# Mutating a nanobody against the toxin RelE

The target is the bacterial addiction module toxin RelE.

Target sequence: MRIVETPVFSRRVAELLSDDEYRVLQLRLLHSPETGRVIVRTGGARKVRWALPRTGKSRGVRVIYYYAAADGVIYMLAAYAKTEQRDLTSSQKNALRMIIAGFVGLTGLASRLDTVSRANLHA

Starting nanobody, numbered sequentially rather than by an antibody scheme: QLQLVESGGGLVQAGGSLRLSCTASGSYDGIGWFRQGPGKEREFVAYIFSDSDDTYYADSVKGRFTISRDNAKNTLYLQMNSLKSEDTAVYYCAATPPGTATSLVWGKGTRVTVSS

Modelled complex:
Amino acid sequence: MRIVETPVFSRRVAELLSDDEYRVLQLRLLHSPETGRVIVRTGGARKVRWALPRTGKSRGVRVIYYYAAADGVIYMLAAYAKTEQRDLTSSQKNALRMIIAGFVGLTGLASRLDTVSRANLHA
Amino acid sequence: QLQLVESGGGLVQAGGSLRLSCTASGSYDGIGWFRQGPGKEREFVAYIFSDSDDTYYADSVKGRFTISRDNAKNTLYLQMNSLKSEDTAVYYCAATPPGTATSLVWGKGTRVTVSS
Repeated sequence: MRIVETPVFSRRVAELLSDDEYRVLQLRLLHSPETGRVIVRTGGARKVRWALPRTGKSRGVRVIYYYAAADGVIYMLAAYAKTEQRDLTSSQKNALRMIIAGFVGLTGLASRLDTVSRANLHA
Repeated sequence: QLQLVESGGGLVQAGGSLRLSCTASGSYDGIGWFRQGPGKEREFVAYIFSDSDDTYYADSVKGRFTISRDNAKNTLYLQMNSLKSEDTAVYYCAATPPGTATSLVWGKGTRVTVSS
């Protein structure tokens, strides 16, 4: 099983989570890819709420991903702070649906992630 | 509230072995080891989830380090073999409490020094 990040996700997660927190997220999703709740009307995108740092100032982070079970791939789509946004808008849900259906070339993004600078985690 | 207490650090010669322990005061979803070398950022070492025997390792330690658990003692181990000077670090036990996806509780750390 492998993790594929969108460029927007990669930039945002680096701003919102420590490397240690993101590493544990990756391990959790590789271990239990269905841990996040499905977001209605997105074609199967999932949201996981992120825990606050033990001594940090973050109030909460949301991570949006898609588990392509048939391909053994987890697509990391978006990350945002709770304080930035409460719920996804209809426009954002529609964009996720289009991304997941491959409309915006998500498969091509998967092939470009050989040089991801975040983490080299393997299940 | 979950507390983690590490032990077993010390001074060891390169090529040697050392076993670290971490005793947890309660339940967790996952538990593992991180380390911070002199002048370096903290990095992932090894991790295991409470509902599985599956283990995860950083590439730098694969084949040399083994993570394991004694559930009766609620204790996590890190067996470190073929130690290198690059393994010199403070080793931290970290765990995810039940019901959280990514929140980490940290131990205070145990120092490992590998001399050449």

All structures and outcomes described here are a model's predictions, and none comes from an experiment.

## Variant 1: Y56M

Binder Y56, at the end of the CDR2 region, rests against target L27 and A123. Replacing it with methionine leaves computed binding about the same, so the starting design remains the incumbent, the best design so far. M56 touches target L27 and L30, while a hydrogen bond to target H31 passes from binder D51 to S52. A flexible hydrophobic chain appears able to stand in for the ring.

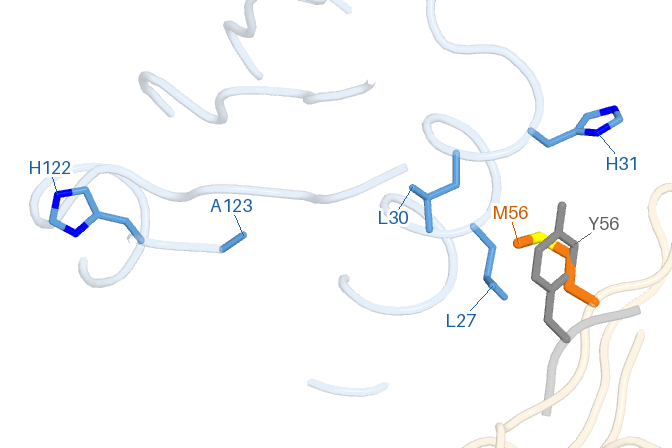
Y56M, with the old side chain in gray, the new one in orange, and target residues including L27, L30 and A123 in blue. The close-ups each come from a single predicted structure, whose polar contacts are dashed; the text counts only contacts that most of the models share.

## Variant 2: T102W

In CDR3, binder T102 touches only target W50. Mutation to tryptophan is expected to help, and this variant becomes the incumbent. W102 keeps that contact and also reaches target L17, E21, L25 and V48. The large indole probably covers a mostly hydrophobic surface between helix and strand that threonine is too small to span.

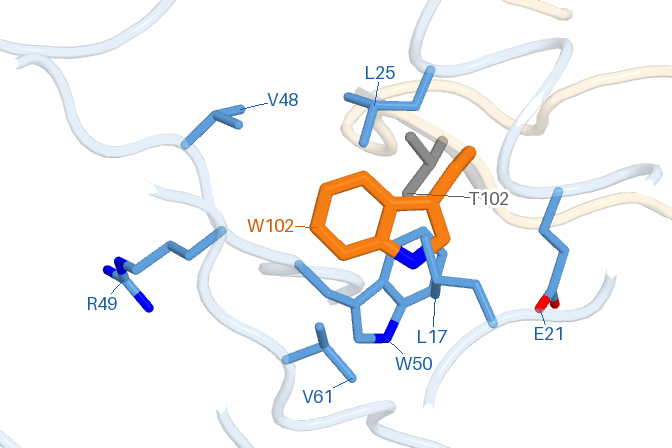
T102W among target residues including L17, E21, L25, V48 and W50.

## Variant 3: T100P

Proline replaces binder T100, a CDR3 residue that lies against target W50 in the incumbent. The modelled interaction gets much stronger, and T100P is carried forward with T102W. P100 only grazes target R49, although binder D29 gains a salt bridge to target R28. Proline's own contacts do not explain the result; its restricted backbone may hold the loop in a favorable shape.

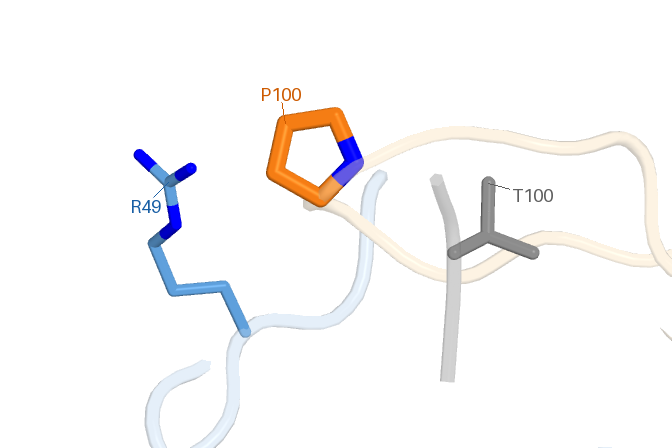
T100P near target R49, with the old binder laid onto the new pose.

## Variant 4: D29E and Y47W

Binder D29, in CDR1, forms a salt bridge with target R28, and binder Y47, at the start of the CDR2 region, covers target V24 and L27. Changing them to glutamate and tryptophan brings a predicted gain, and both mutations join the incumbent.

E29 keeps the salt bridge and now also lies against R28, while W47 covers the same two helix residues. The hydrogen bond from binder Y56 to target H31 gives way to one from binder D54. Larger side chains of similar chemistry may fit the helix more closely, but neither mutation can be credited separately.

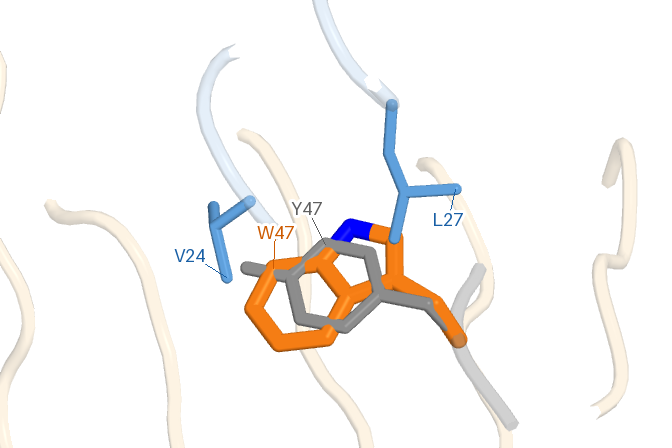
Y47W beside target V24 and L27.

## Variant 5: P100F

Binder P100, in only glancing contact with target R49, becomes phenylalanine. Computed binding goes down sharply, and the incumbent keeps its proline. F100 makes no more than the same faint contact. The aromatic ring thus finds nothing new to cover, and the loop probably loses a useful backbone restraint.

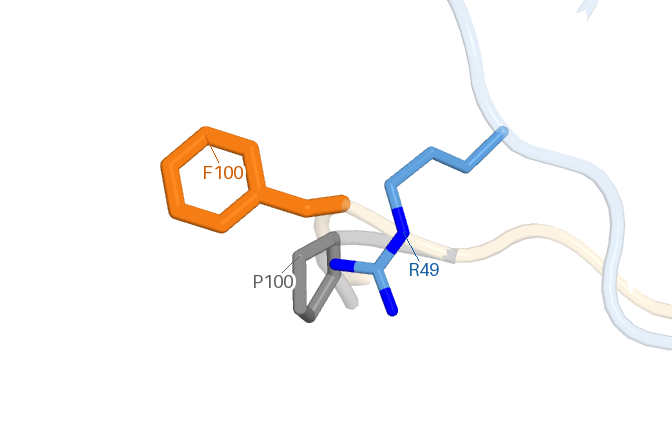
P100F next to target R49.

## Variant 6: F49Y

In CDR2, binder F49 sits against target L27, R28 and H31. Adding a hydroxyl to make tyrosine is expected to hurt, so the mutation is dropped. Y49 retains all three contacts and adds hydrogen bonds to the backbone of L27 and R28. Those bonds may not repay the cost of stripping water from the hydroxyl and fitting it against the helix.

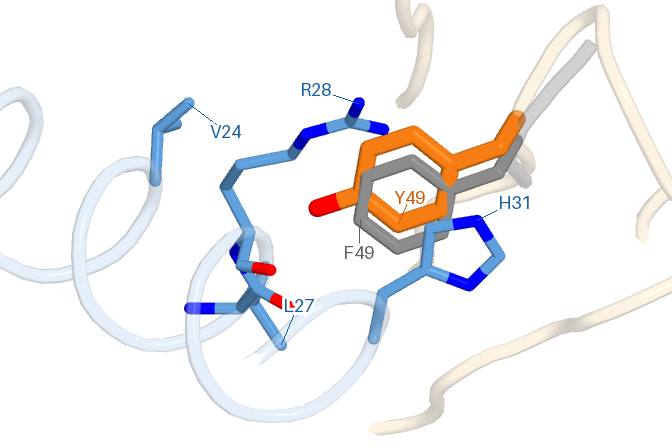
F49Y with target V24, L27, R28 and H31.

## Variant 7: D51I

Isoleucine takes the place of binder D51, a CDR2 residue hydrogen-bonded to target H31. By the model, this variant is less likely to bind than the incumbent and is set aside. I51 has no stable contact with the target. Binder S52 picks up a bond to H31, but it apparently does not make up for the missing carboxylate.

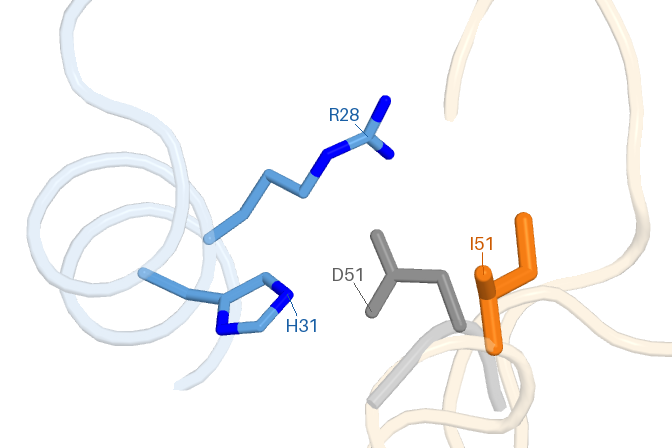
D51I near target R28 and H31.

## Variant 8: F49T and P100Q

Threonine replaces binder F49, which touches target L27, R28 and H31, and glutamine replaces binder P100, which brushes target R49. The pair produces a large predicted loss and is not kept. T49 reaches only H31, and Q100 remains at the fringe of R49. Reduced helix coverage and a looser CDR3 are both plausible causes, and this variant cannot separate them.

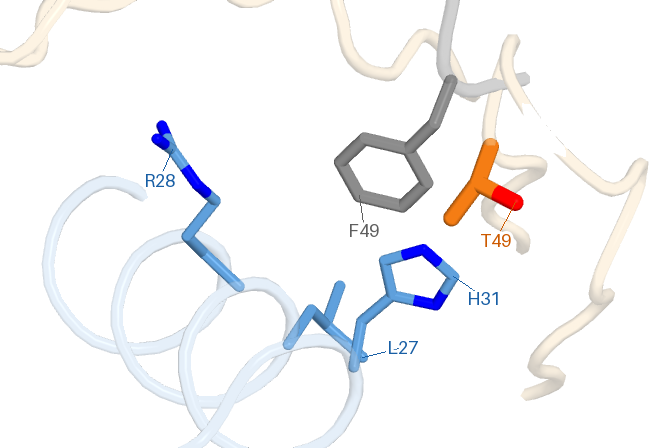
F49T, one of the two mutations, with target L27, R28 and H31.

## Variant 9: A101V

Binder A101 in CDR3 lightly touches target strand residues R49 and A51. With valine here, the modelled interaction is essentially unchanged, and the incumbent stands. V101 makes fuller contact with both residues, which suggests that there is room for a branched side chain but little reward for filling it.

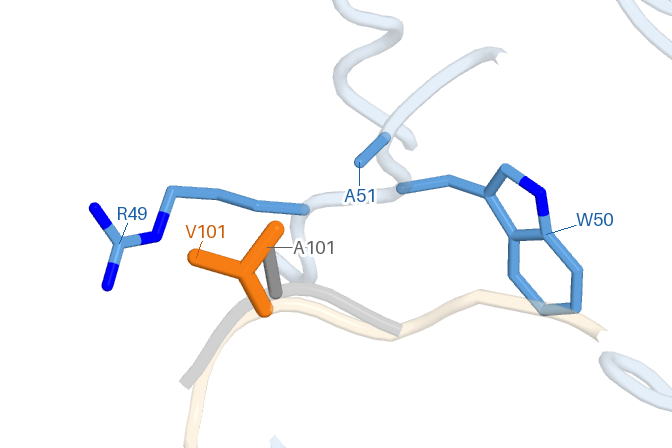
A101V alongside target R49, W50 and A51.

## Variant 10: S52Q

The CDR2 serine at binder position 52, just within reach of target H31, is lengthened to glutamine. The model predicts neither gain nor loss, so serine stays. Q52 does settle against H31, but the added contact may be offset by the cost of ordering a longer, flexible side chain.

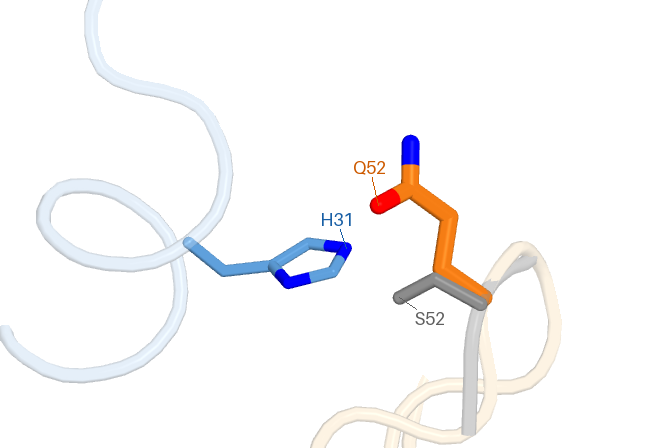
S52Q beside target H31.

## Variant 11: W102Y

In the incumbent, binder W102 touches target L25, R28, L29, T35, V48 and W50, and its backbone forms hydrogen bonds with the backbone of target R49 and A51. When it becomes tyrosine, computed binding holds roughly level, and the incumbent is retained.

The Y102 ring contacts only R28, T35 and W50, while binder A101 gains contact with target R49. Taken with T102W, this suggests that a large aromatic ring matters more than the full reach of the indole.

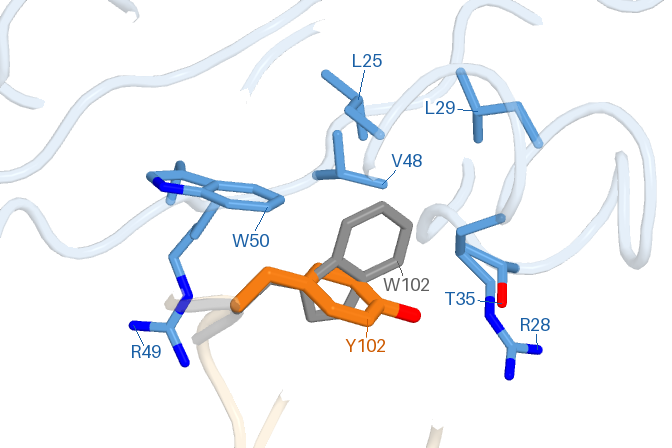
W102Y among target residues including L25, R28, L29, T35, V48 and W50.

## Variant 12: F49L

Leucine is substituted for binder F49, whose ring meets target L27, R28 and H31. The variant is far less likely to bind, by the model, and is discarded. No reliable arrangement of the complex emerges, so its contacts cannot be described. Hydrophobicity alone seems insufficient here, and the flat shape of the ring may matter.

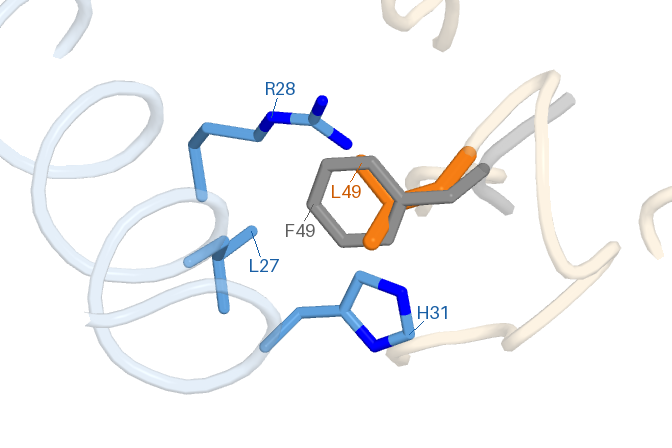
F49L with target L27, R28 and H31.

## Variant 13: Y56L and L104S

Binder Y56, lying against target L27, becomes leucine, and binder L104, a CDR3 residue covering target D20, E21 and V24, becomes serine. Together the mutations are expected to hurt greatly, and neither is kept.

L56 scarcely reaches L27, and S104 only skims target V24, W50 and P53. Binder W47 also loses contact with target V24, and binder F49 with target R28. Shrinking both side chains may loosen the fit along the helix, though the share of each is unknown.

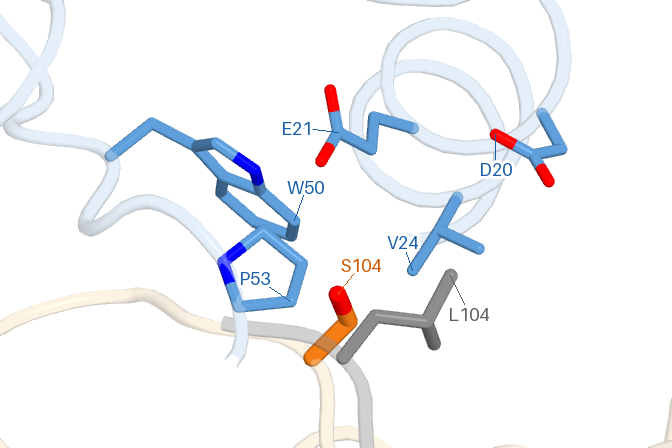
L104S with target D20, E21, V24, W50 and P53.

## Variant 14: E29R and Y56L

Arginine reverses the charge of binder E29, the salt-bridge partner of target R28, while leucine again replaces binder Y56 beside target L27. The modelled interaction gets much weaker, leaving the incumbent in place.

The salt bridge is gone, and R29 has only a backbone hydrogen bond with R28. L56 still touches L27, but binder W102 loses target L25 and L29. Repulsion between the arginines is a reasonable explanation, yet Y56L occurs in this pair and the previous one and could contribute to both predicted losses.

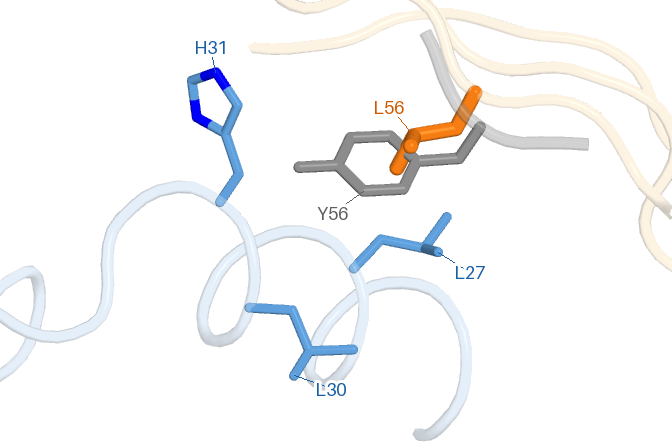
Y56L near target L27, L30 and H31.

## Variant 15: F49T

Here threonine replaces binder F49, the ring against target L27, R28 and H31, with no accompanying mutation. Computed binding falls steeply, and phenylalanine stays. T49 touches only H31, and binder E29 and W102 also lose some packing. A small polar side chain apparently cannot bridge this stretch of helix. F49T alone could therefore account for variant 8, leaving the effect of P100Q unresolved.

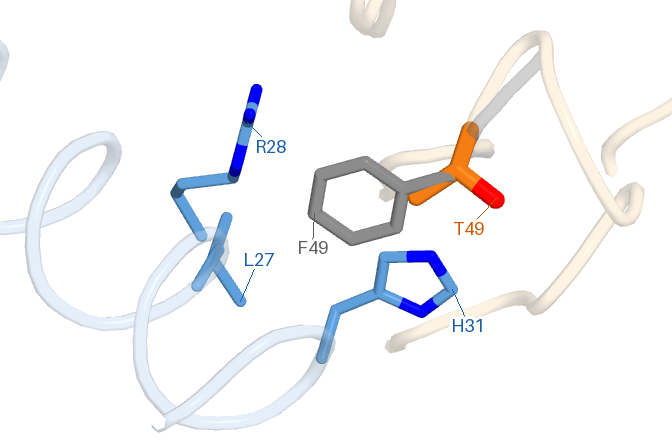
F49T as a single mutation, with target L27, R28 and H31.

## Variant 16: F49Y and S103N

Binder F49, in contact with target L27, R28 and H31, becomes tyrosine, and binder S103, which brushes target W50 and A51 from CDR3, becomes asparagine. The predicted loss is large, and the incumbent is unchanged.

Y49 again bonds to the target backbone but no longer lies against L27. N103 meets target P53, and binder W102 loses target L29 and V48. Since F49Y alone has a milder effect, S103N probably adds to the cost in this combination, perhaps by shifting its tryptophan neighbor.

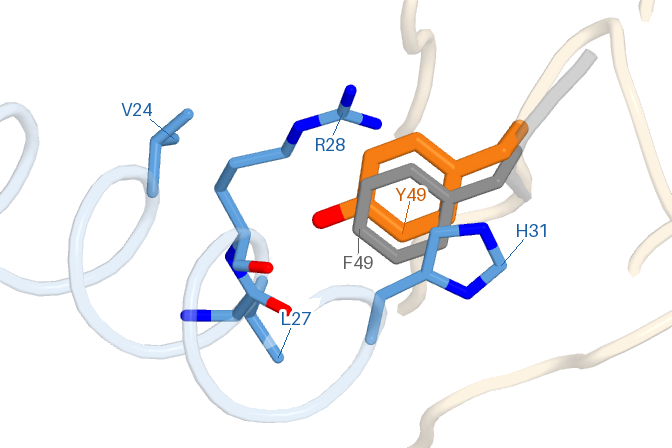
F49Y, made together with S103N, beside target V24, L27, R28 and H31.

## Variant 17: S103V

Valine replaces binder S103, which has only marginal contact with target W50 and A51. The mutation is expected to hurt and is not adopted. Like asparagine, valine leans on target P53, and binder W102 again loses target L29. The shared pattern suggests that extra bulk here, polar or not, disturbs the seating of CDR3.

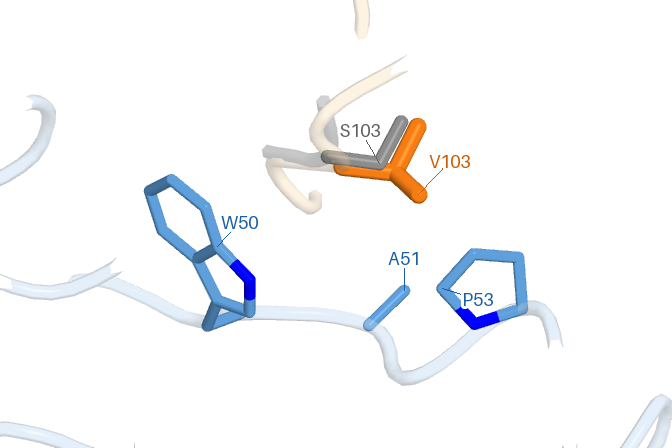
S103V with target W50, A51 and P53.

## Variant 18: D54T

Binder D54 in CDR2 both rests against target H31 and forms a hydrogen bond with it. With threonine in its place, computed binding goes down, so aspartate remains. T54 makes no lasting target contact, and binder Y56 bonds to H31 instead. As at position 51, a neutral substitute partner seems to suit the histidine less well than a carboxylate does.

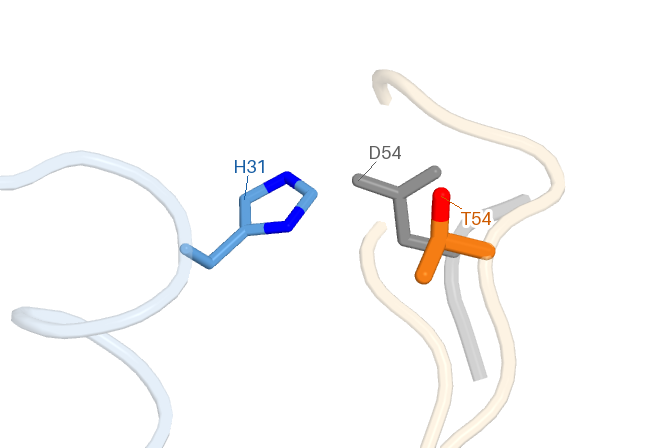
D54T next to target H31.

## Variant 19: P100V

Binder P100, at the edge of target R49, is mutated to valine. The modelled interaction gets weaker, and the incumbent holds. V100 touches R49 just as faintly, while binder D54 loses its contacts with target H31. Threonine, phenylalanine and valine all fall short of proline, which points to an effect on loop shape more than on direct contact.

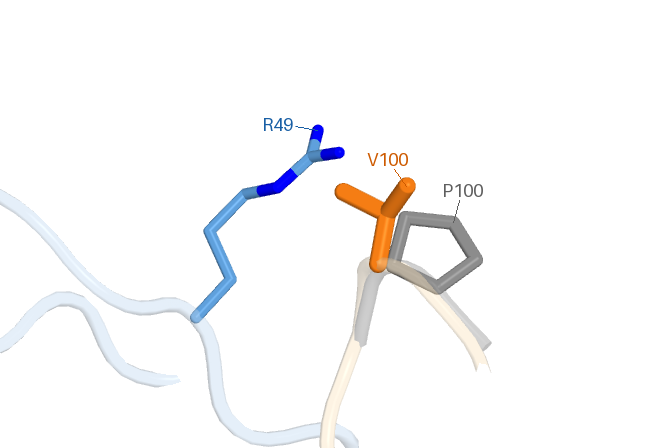
P100V near target R49.

## The final design and what the predictions favor

The best design overall is variant 4, which carries D29E, Y47W, T100P and T102W. Its predicted binding is far stronger than that of the starting nanobody, and its interface is modelled with confidence.

Final sequence: QLQLVESGGGLVQAGGSLRLSCTASGSYEGIGWFRQGPGKEREFVAWIFSDSDDTYYADSVKGRFTISRDNAKNTLYLQMNSLKSEDTAVYYCAATPPGPAWSLVWGKGTRVTVSS

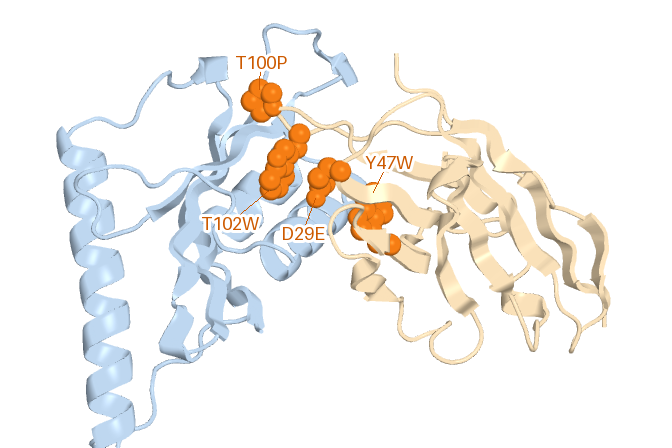
The whole final complex, with the target in pale blue, the binder in pale orange, and the side chains introduced by D29E, Y47W, T100P and T102W as orange spheres.

The predictions favor a binder that covers the target's helical surface from D20 to H31 with hydrophobic side chains and offers polar partners around them. Phenylalanine is preferred at binder position 49, against target L27, R28 and H31. Binder F34, F44, W47, L104 and W106 extend the coverage toward target D20, and tyrosine or methionine serves at position 56. Binder E29 pairs with target R28, binder R42 with target D20, and binder D51 and D54 both bond to target H31. Several of these roles rest on modelled contacts alone, since positions 34, 42, 44 and 106 are never varied, and 29, 47 and 104 change only in pairs.

In CDR3, the predictions favor proline at 100, a large aromatic residue at 102 against target W50, and a small serine at 103. They argue against replacing binder F49, even with tyrosine or leucine, and against removing either aspartate at target H31, giving up the proline or enlarging position 103. E29R, Y56L and L104S are also suspect, though only on the evidence of double mutants. Extra contact at binder positions 52 and 101 brings no predicted gain, so touching more of the target is not in itself a reason to keep a mutation.